Tuning a minibinder against bacterial TsaE

The binder in this study covers a largely helical patch on TsaE, a bacterial tRNA threonylcarbamoyladenosine biosynthesis protein. Part of the patch is hydrophobic, built from tryptophan, phenylalanine and smaller aliphatic side chains, and beside it runs a strip of aspartates and glutamates. All the structures and binding outcomes here come from computation, not from measurement.

The target sequence: MTEKTVHQIKTASAAETEALGKHIAQKLQGGEVLALFGPMGMGKTAFTRGLAAGLGIEAGISSPTFALVHVYDGGRLPLYHFDMYRVEGWDDLSSTGYFDYLEDGGVLVIEWSENIEAALPPEAVYLTFARGTGDDDRIITIEAPSPEIFDSL

The starting design, a 92-residue minibinder: MRRWTPRERRRRKDFREAYYFFNWMSAQMIEKGDVEGALEEIRRVARDGEDKDLARHARRFLERVERGEDPVEALARMAEEYIRFLERKWAQ

A model of the two together, with the target as the first chain:
Amino acid sequence: MTEKTVHQIKTASAAETEALGKHIAQKLQGGEVLALFGPMGMGKTAFTRGLAAGLGIEAGISSPTFALVHVYDGGRLPLYHFDMYRVEGWDDLSSTGYFDYLEDGGVLVIEWSENIEAALPPEAVYLTFARGTGDDDRIITIEAPSPEIFDSL
Amino acid sequence: MRRWTPRERRRRKDFREAYYFFNWMSAQMIEKGDVEGALEEIRRVARDGEDKDLARHARRFLERVERGEDPVEALARMAEEYIRFLERKWAQ
């Protein structure tokens, strides 16, 4: 029903993946859900560091532990960093506070979105991280409801 | 950046959570074919859920299934009843 624009980006290093995150942060207005898919080690946390940097957040970024969200204030928009790796059911998801943060007006970035796909809003931006041809190469497929996130990519 | 009052945000949260709860359980039962998994999740909501209104409706759902109603049909009924409940709750 909702039509999404698809764009594929190749990166050759963690630094390039961070730069992608920084670029996308400049387009964020608040209330976005960035749903990250893909296996461990494919650059999801590097991307999140880039997002935080692009929002002007100076705190160190690390993936949250089970049932926790990391909340980063101090930049242009609040950033809510979720790691859903250990979410196995509705009660796990509900206990993270996810539905409260959805209404807060900040930006949600959600690692392991595979585990909560049925609870992602239709307007979520999907970012799928995959290995490219070289060891440090990554292919990031971005599906967004609006083409503006792709400007200058 | 806030567009909504605290009351409006709580109302929006209630309806959003309800829609995703029923989508979540429906996807488990129908798309994944895991009726028993969905039932176990609903049992946890009924037993331990922090949302007492949803927990109450989950208990009624489980009673219907225990008496032999088809779980998919019972879920649809629960969804209809719960949305009507939320409409009354927020009607002021």

The binder's first helix lies across the patch. Its R9, R12, K13 and R16 face the target's acidic D100, E103 and D104, while its E17, Y20, F21, W24 and M25 gather around the target's W90. From the second helix, E41 and R44 reach the target's G89 to D91. Every mutation is in the binder, and each mutant is made from the running best and compared with it. At first, that is the starting design.

Scoring of R9→E + R16→K against the target places it below the running best. R9 forms a salt bridge with the target's D104 and rests against E103, whereas glutamate finds no lasting partner. K16 keeps the salt bridge to the target's E103 but loses touch with L102, and the binder's E17 now sits near the like-charged target D100. Adding negative charge opposite an acidic strip is a plausible cause, though either mutation could contribute.

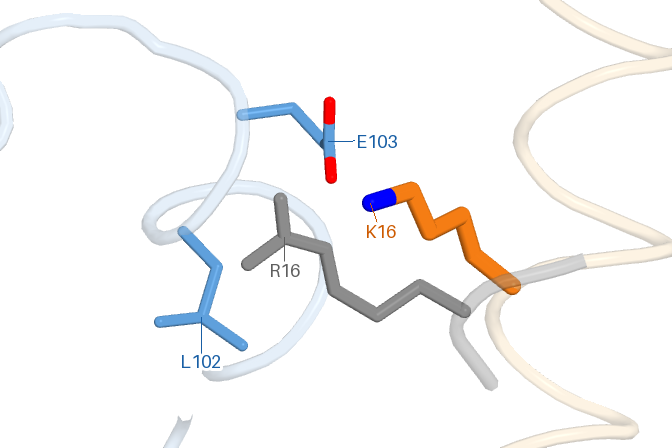
R16→K beside the target's L102 and E103, with the old side chain in gray, the new one in orange and target residues in blue. These views use one predicted model apiece and draw its polar contacts as dashes; the discussion ignores those that don't recur across predictions.

Our model suggests that E41→T hinders recognition of the target. On the second helix, E41 lies against the target's G89 and hydrogen bonds to the backbone of W90. Threonine only grazes the target's D91, and the binder's M25 also loses contact with W90. Threonine can form hydrogen bonds, but it is probably too short to make this one.

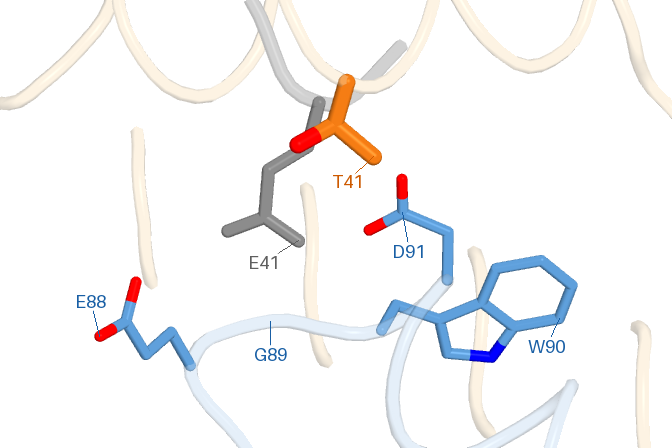
E41→T with the target's E88, G89, W90 and D91.

Per the model, binding after R12→N + F21→L moves sharply downward. The mutant has no reliable placement on the target, so only the original contacts offer clues. Neutral asparagine cannot replace the salt bridge from R12 to the target's E103, and leucine lacks the flat ring that F21 sets against the target's W90. This pair does not tell us which matters more.

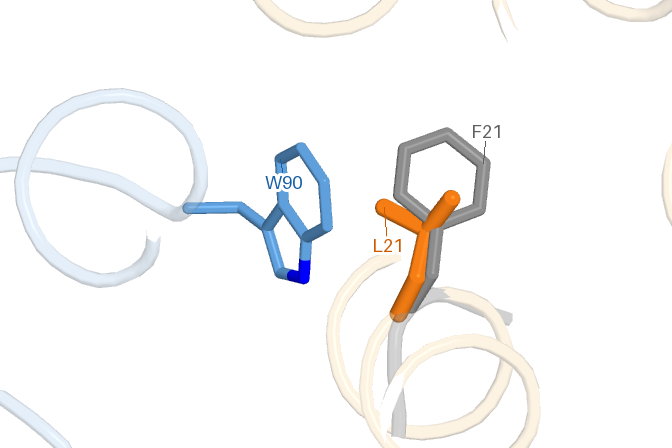
F21→L next to the target's W90.

Scoring puts R16→Y + E17→D + Y20→W far below the running best, with no trustworthy model of the complex. Tyrosine removes the charge that R16 pairs with the target's E103. Aspartate shortens a side chain that lies along the target's W90 and F99, and tryptophan adds bulk where Y20 already meets W90, F99, A119 and L120. Any of these could upset the fit.

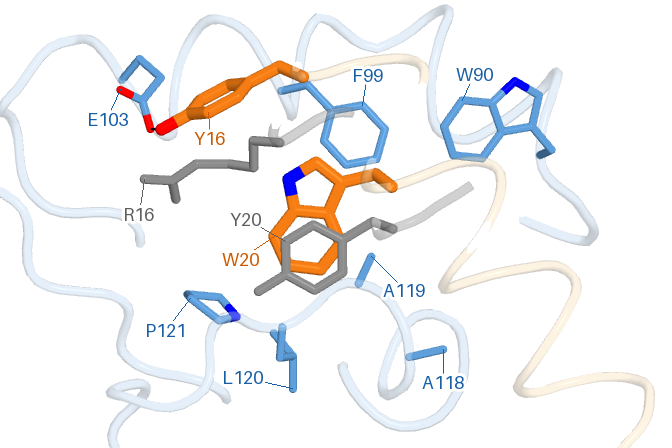
Y20→W and R16→Y among the target's W90, F99, E103 and A118 to P121.

Our model suggests that E41→Y severely hinders recognition, leaving the binder's position uncertain. The starting glutamate fits against the target's G89 while bonding to the backbone of W90. A rigid aromatic ring may be unable to do either in that space. With threonine also predicted to lose ground, this position seems to need a particular reach and polar tip.

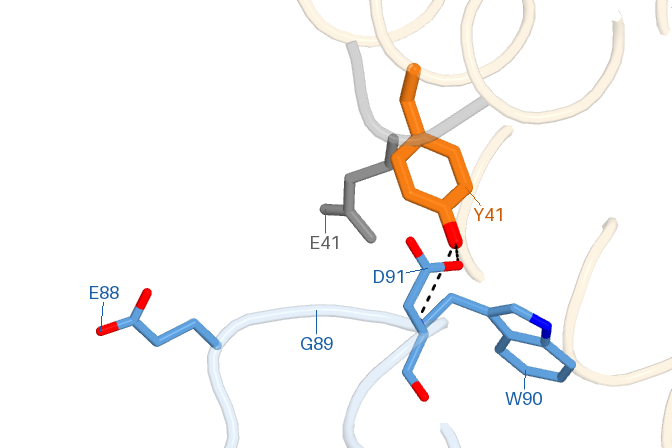
E41→Y with the target's E88, G89, W90 and D91.

Per the model, binding after R12→K + K13→E + E17→K falls steeply, and no dependable binding arrangement emerges. K13 originally touches the target's F99 and forms a salt bridge with D100, so glutamate there would turn attraction into repulsion. That is a natural suspect, but the mutant also shortens the partner of the target's E103 and puts a positive charge beside its W90 and F99.

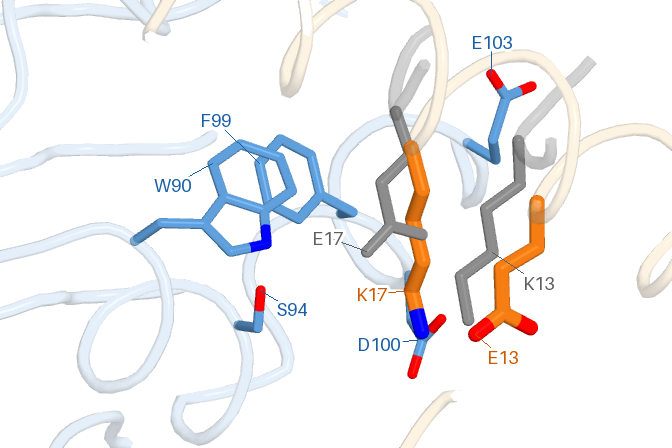
E17→K and K13→E near the target's W90, F99, D100 and E103.

Scoring of E41→R + R44→M places it far below the running best, and the model cannot settle on how it docks. Both polar links from the second helix are affected. Arginine cannot accept a backbone hydrogen bond as glutamate can at the target's W90, and methionine has no charge to continue R44's salt bridge with the target's D91.

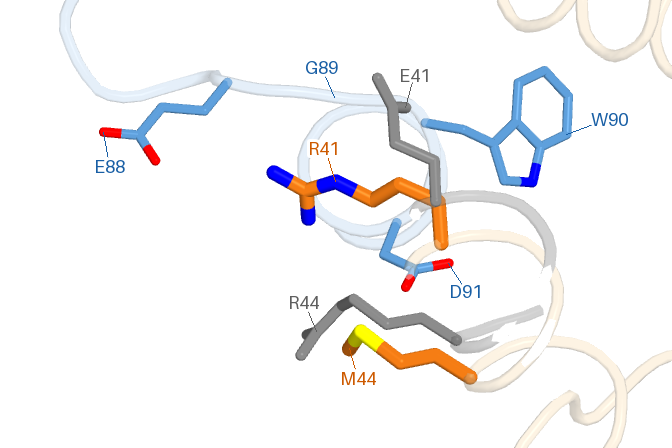
E41→R and R44→M opposite the target's E88 to D91.

Our model suggests that R12→I greatly weakens recognition, with no convincing complex to inspect. In the starting design, R12 makes a salt bridge to the target's E103. Isoleucine is short, branched and uncharged, a poor partner for a carboxylate. Because this mutation comes alone, it points to position 12 as important, probably for its long, positively charged side chain.

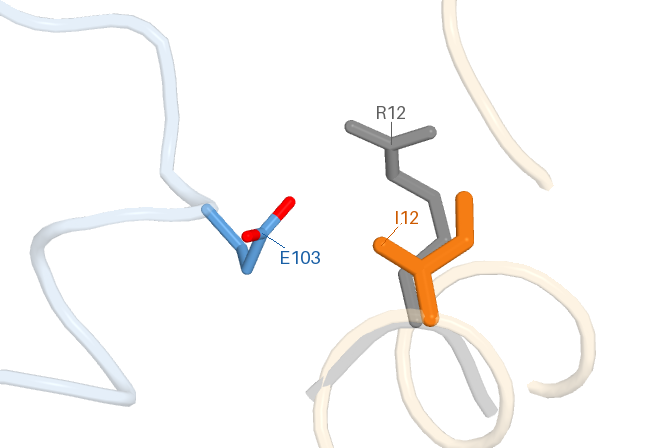
R12→I facing the target's E103.

Per the model, binding after K13→I + R16→H + E41→I drops a long way, and the docking is unresolved. Isoleucine at 13 cannot pair with the target's D100, mostly neutral histidine is a weak substitute for R16 at the target's E103, and isoleucine at 41 has no side-chain group for the backbone hydrogen bond. The loss cannot be assigned to any one of them.

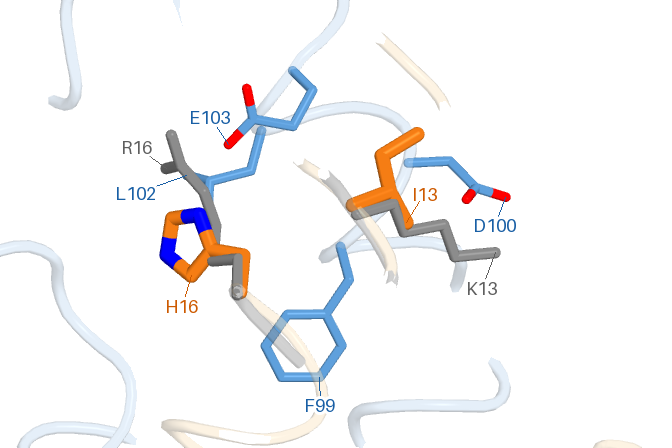
K13→I and R16→H beside the target's F99, D100, L102 and E103.

Scoring of F21→L on its own places it far below the running best, again without a credible placement. This isolates one half of the earlier pair with R12→N. Leucine is still hydrophobic, so greasiness alone is apparently not enough against the target's W90. The broad face of phenylalanine likely suits the indole ring better.

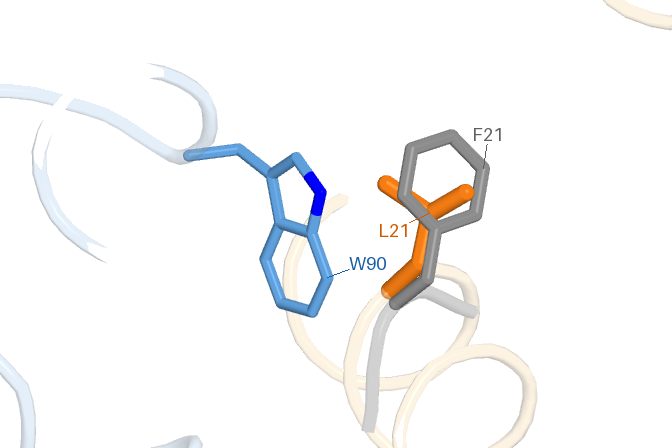
F21→L against the target's W90.

Our model suggests that W4→Y + T5→S + Y20→V enhances recognition, and this mutant becomes the running best. Positions 4 and 5 lie in a loop and make no persistent target contact before or after. On the first helix, valine keeps Y20's contacts with the target's W90, F99 and A119 but gives up L120. A smaller hydrophobic residue may let the helix seat more comfortably, although the contacts show no clear gain and the loop mutations may share the credit. All three carry forward.

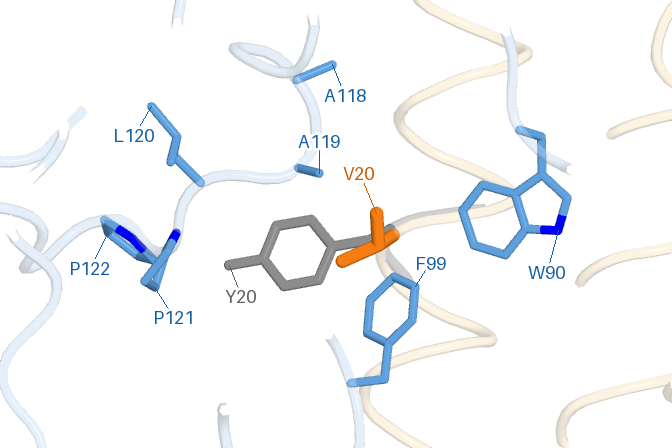
Y20→V among the target's W90, F99 and A118 to P122.

Per the model, binding after Y82→L moves upward, so leucine stays in the new running best. Position 82 is on the fourth helix, and neither residue there has a lasting contact with the target. Elsewhere, the binder's V45 and L54 now reach the target's W90, while its N23 loses a hydrogen bond to the backbone of the target's A118. The effect looks indirect: a small repacking of the binder may close its helices more snugly around the tryptophan.

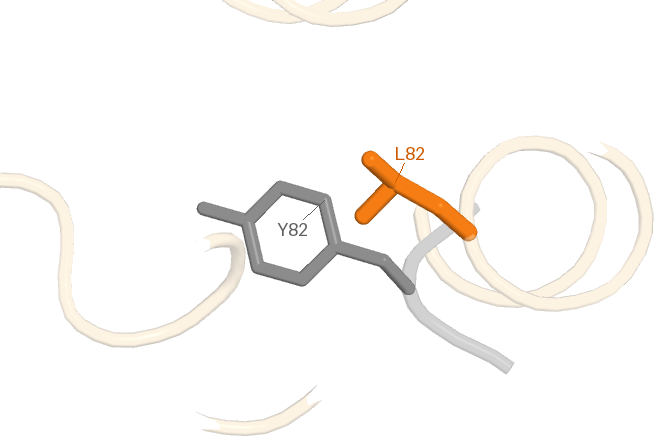
Y82→L, with no target residue near enough to be drawn.

Scoring of E17→L + M25→Q + E41→M places it far below the running best. Leucine preserves position 17's contacts with the target's W90 and F99. Glutamine at 25, however, lets go of W90, and methionine at 41 loses the hydrogen bond to its backbone without gaining another contact. Those losses around the tryptophan are the likelier explanation, though the mutations are not separated.

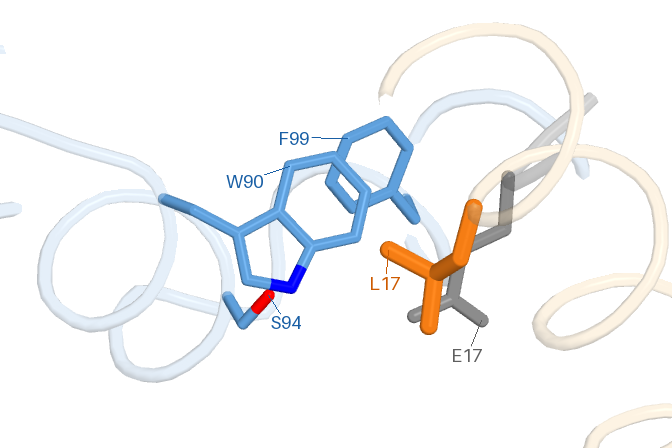
E17→L with the target's W90, S94 and F99.

Our model suggests that M1→Q + K13→I + E41→T strongly hinders recognition, and it finds no reliable position for the binder. M1, at the end of the opening loop, only brushes the target around Q29, L77 and G105. The other mutations remove the charge paired with the target's D100 and repeat a substitution already predicted to hurt alone, so little can be concluded about position 1.

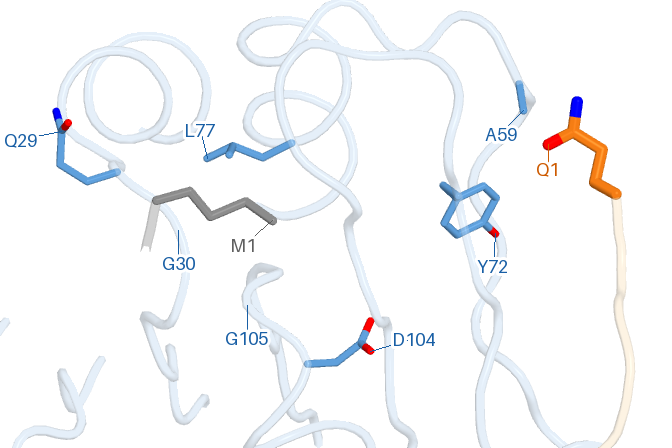
An overlay showing M1→Q near the target's Q29, G30, L77, D104 and G105.

Per the model, binding after M1→Q + E17→D + V45→T moves far downward, with the complex left undefined. Both E17 and V45 touch the target's W90 in the running best. Aspartate brings a negative charge closer to the binder's backbone and offers less carbon for packing, while threonine swaps a methyl group for a hydroxyl. Both could make the tryptophan's surroundings too polar, and M1→Q may also play a part.

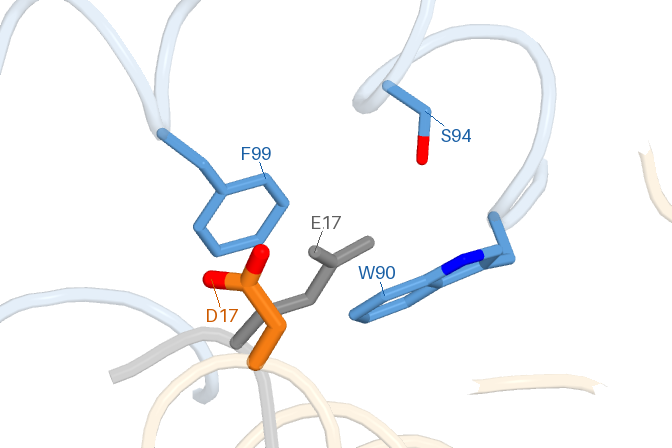
E17→D with the target's W90, S94 and F99.

Scoring of R9→K + E17→Q places it above the running best, and both mutations carry forward. In the preceding design, R9 rests against the target's E103; lysine instead forms a salt bridge with D104. Glutamine retains glutamate's length and its contacts with the target's W90 and F99, while removing a negative charge close to an acidic surface. Either change, or both, could account for the gain.

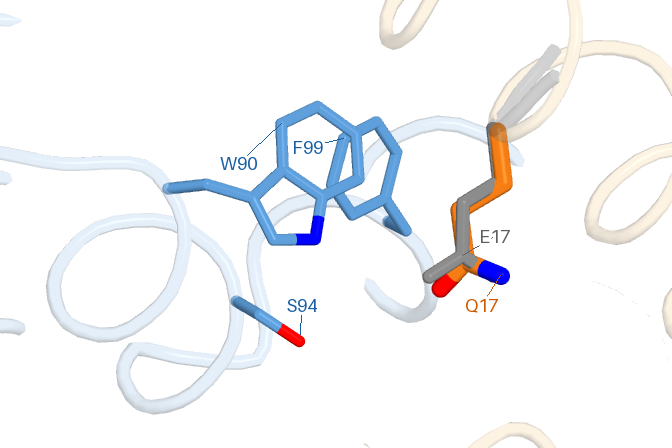
E17→Q with the target's W90, S94 and F99.

Our model suggests that M1→R + N23→D + V45→M greatly hinders recognition. M1 now lies against the target's L77, P78 and G105, and arginine trades those contacts for a hydrogen bond to the backbone of Q29. Position 23 only skims the target's A118 either way, and methionine at 45 makes much lighter contact with the target's W90 than valine does. The binder's own W90 gains a contact with the target's P122, but K9 loses the target's D104, W24 loses I116, and E41 loses its backbone hydrogen bond. Such scattered losses suggest that the whole binder shifts.

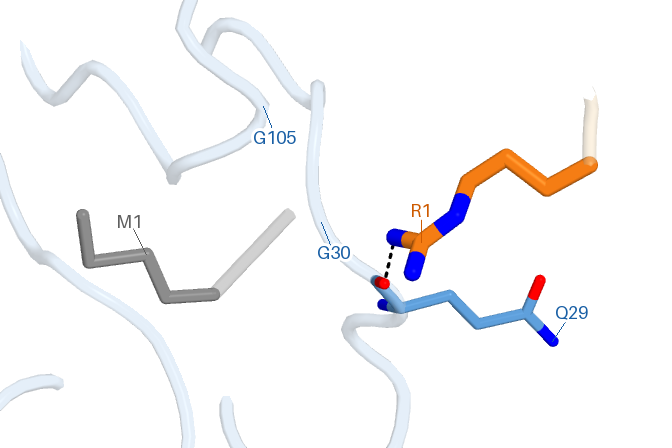
An overlay showing M1→R near the target's Q29, G30 and G105.

Per the model, binding after R16→K alone moves downward. R16 lies along the target's F99 and L102 and forms a salt bridge with E103, whereas lysine keeps only the L102 contact. Lysine does reach E103 in the earlier mutant with R9→E, but loses L102 there. Arginine's longer, broader side chain seems better able to serve the hydrophobic and acidic partners together.

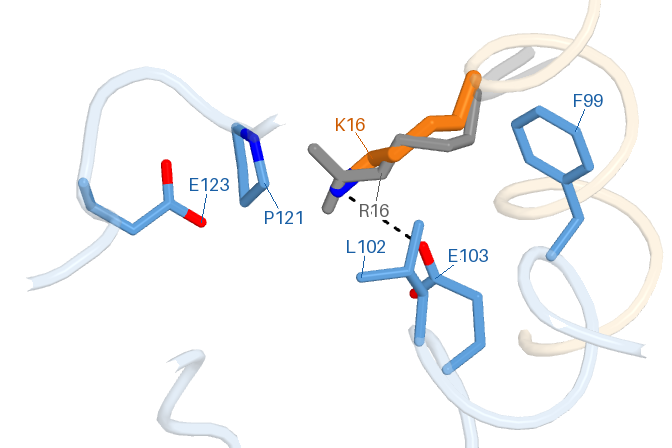
R16→K near the target's F99, L102, E103, P121 and E123.

The best design overall therefore carries W4→Y + T5→S + R9→K + E17→Q + Y20→V + Y82→L. Its predicted binding is far better than that of the starting design, and its interface is modelled with confidence.

The final sequence: MRRYSPREKRRRKDFRQAYVFFNWMSAQMIEKGDVEGALEEIRRVARDGEDKDLARHARRFLERVERGEDPVEALARMAEELIRFLERKWAQ

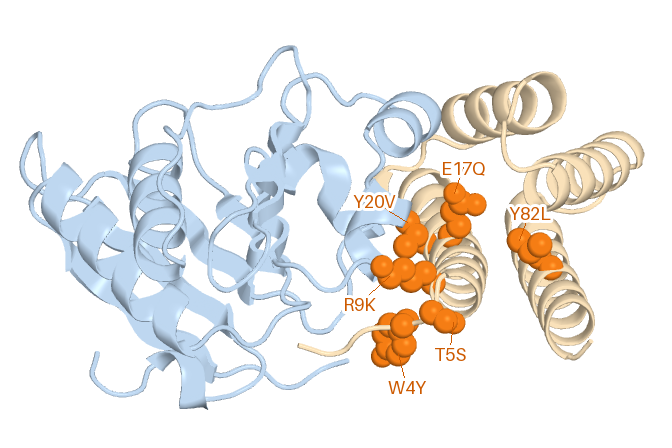
The whole final complex, with the target in pale blue, the binder in pale orange and side chains that differ from the start as orange spheres.

The predictions favor a binder that encloses the target's W90. The binder's F21 should stay aromatic, with W24, M25, V45 and L54 completing the hydrophobic surroundings, though these are not tested singly. The best design uses a small hydrophobic valine at 20 and a neutral glutamine at 17, each introduced alongside other mutations. Leucine at 82 is favored too, apparently by helping from a distance.

Along the target's acidic strip, the predictions favor long, positive side chains: the binder's K9 for D104, K13 for D100, and arginines at 12 and 16 for E103. On the second helix, they favor E41 for its hydrogen bond to the backbone of the target's W90, with R44 paired to the target's D91. They argue against placing acids opposite the strip, removing R12's charge or replacing E41, and even the mild-looking F21→L and R16→K are predicted to weaken binding.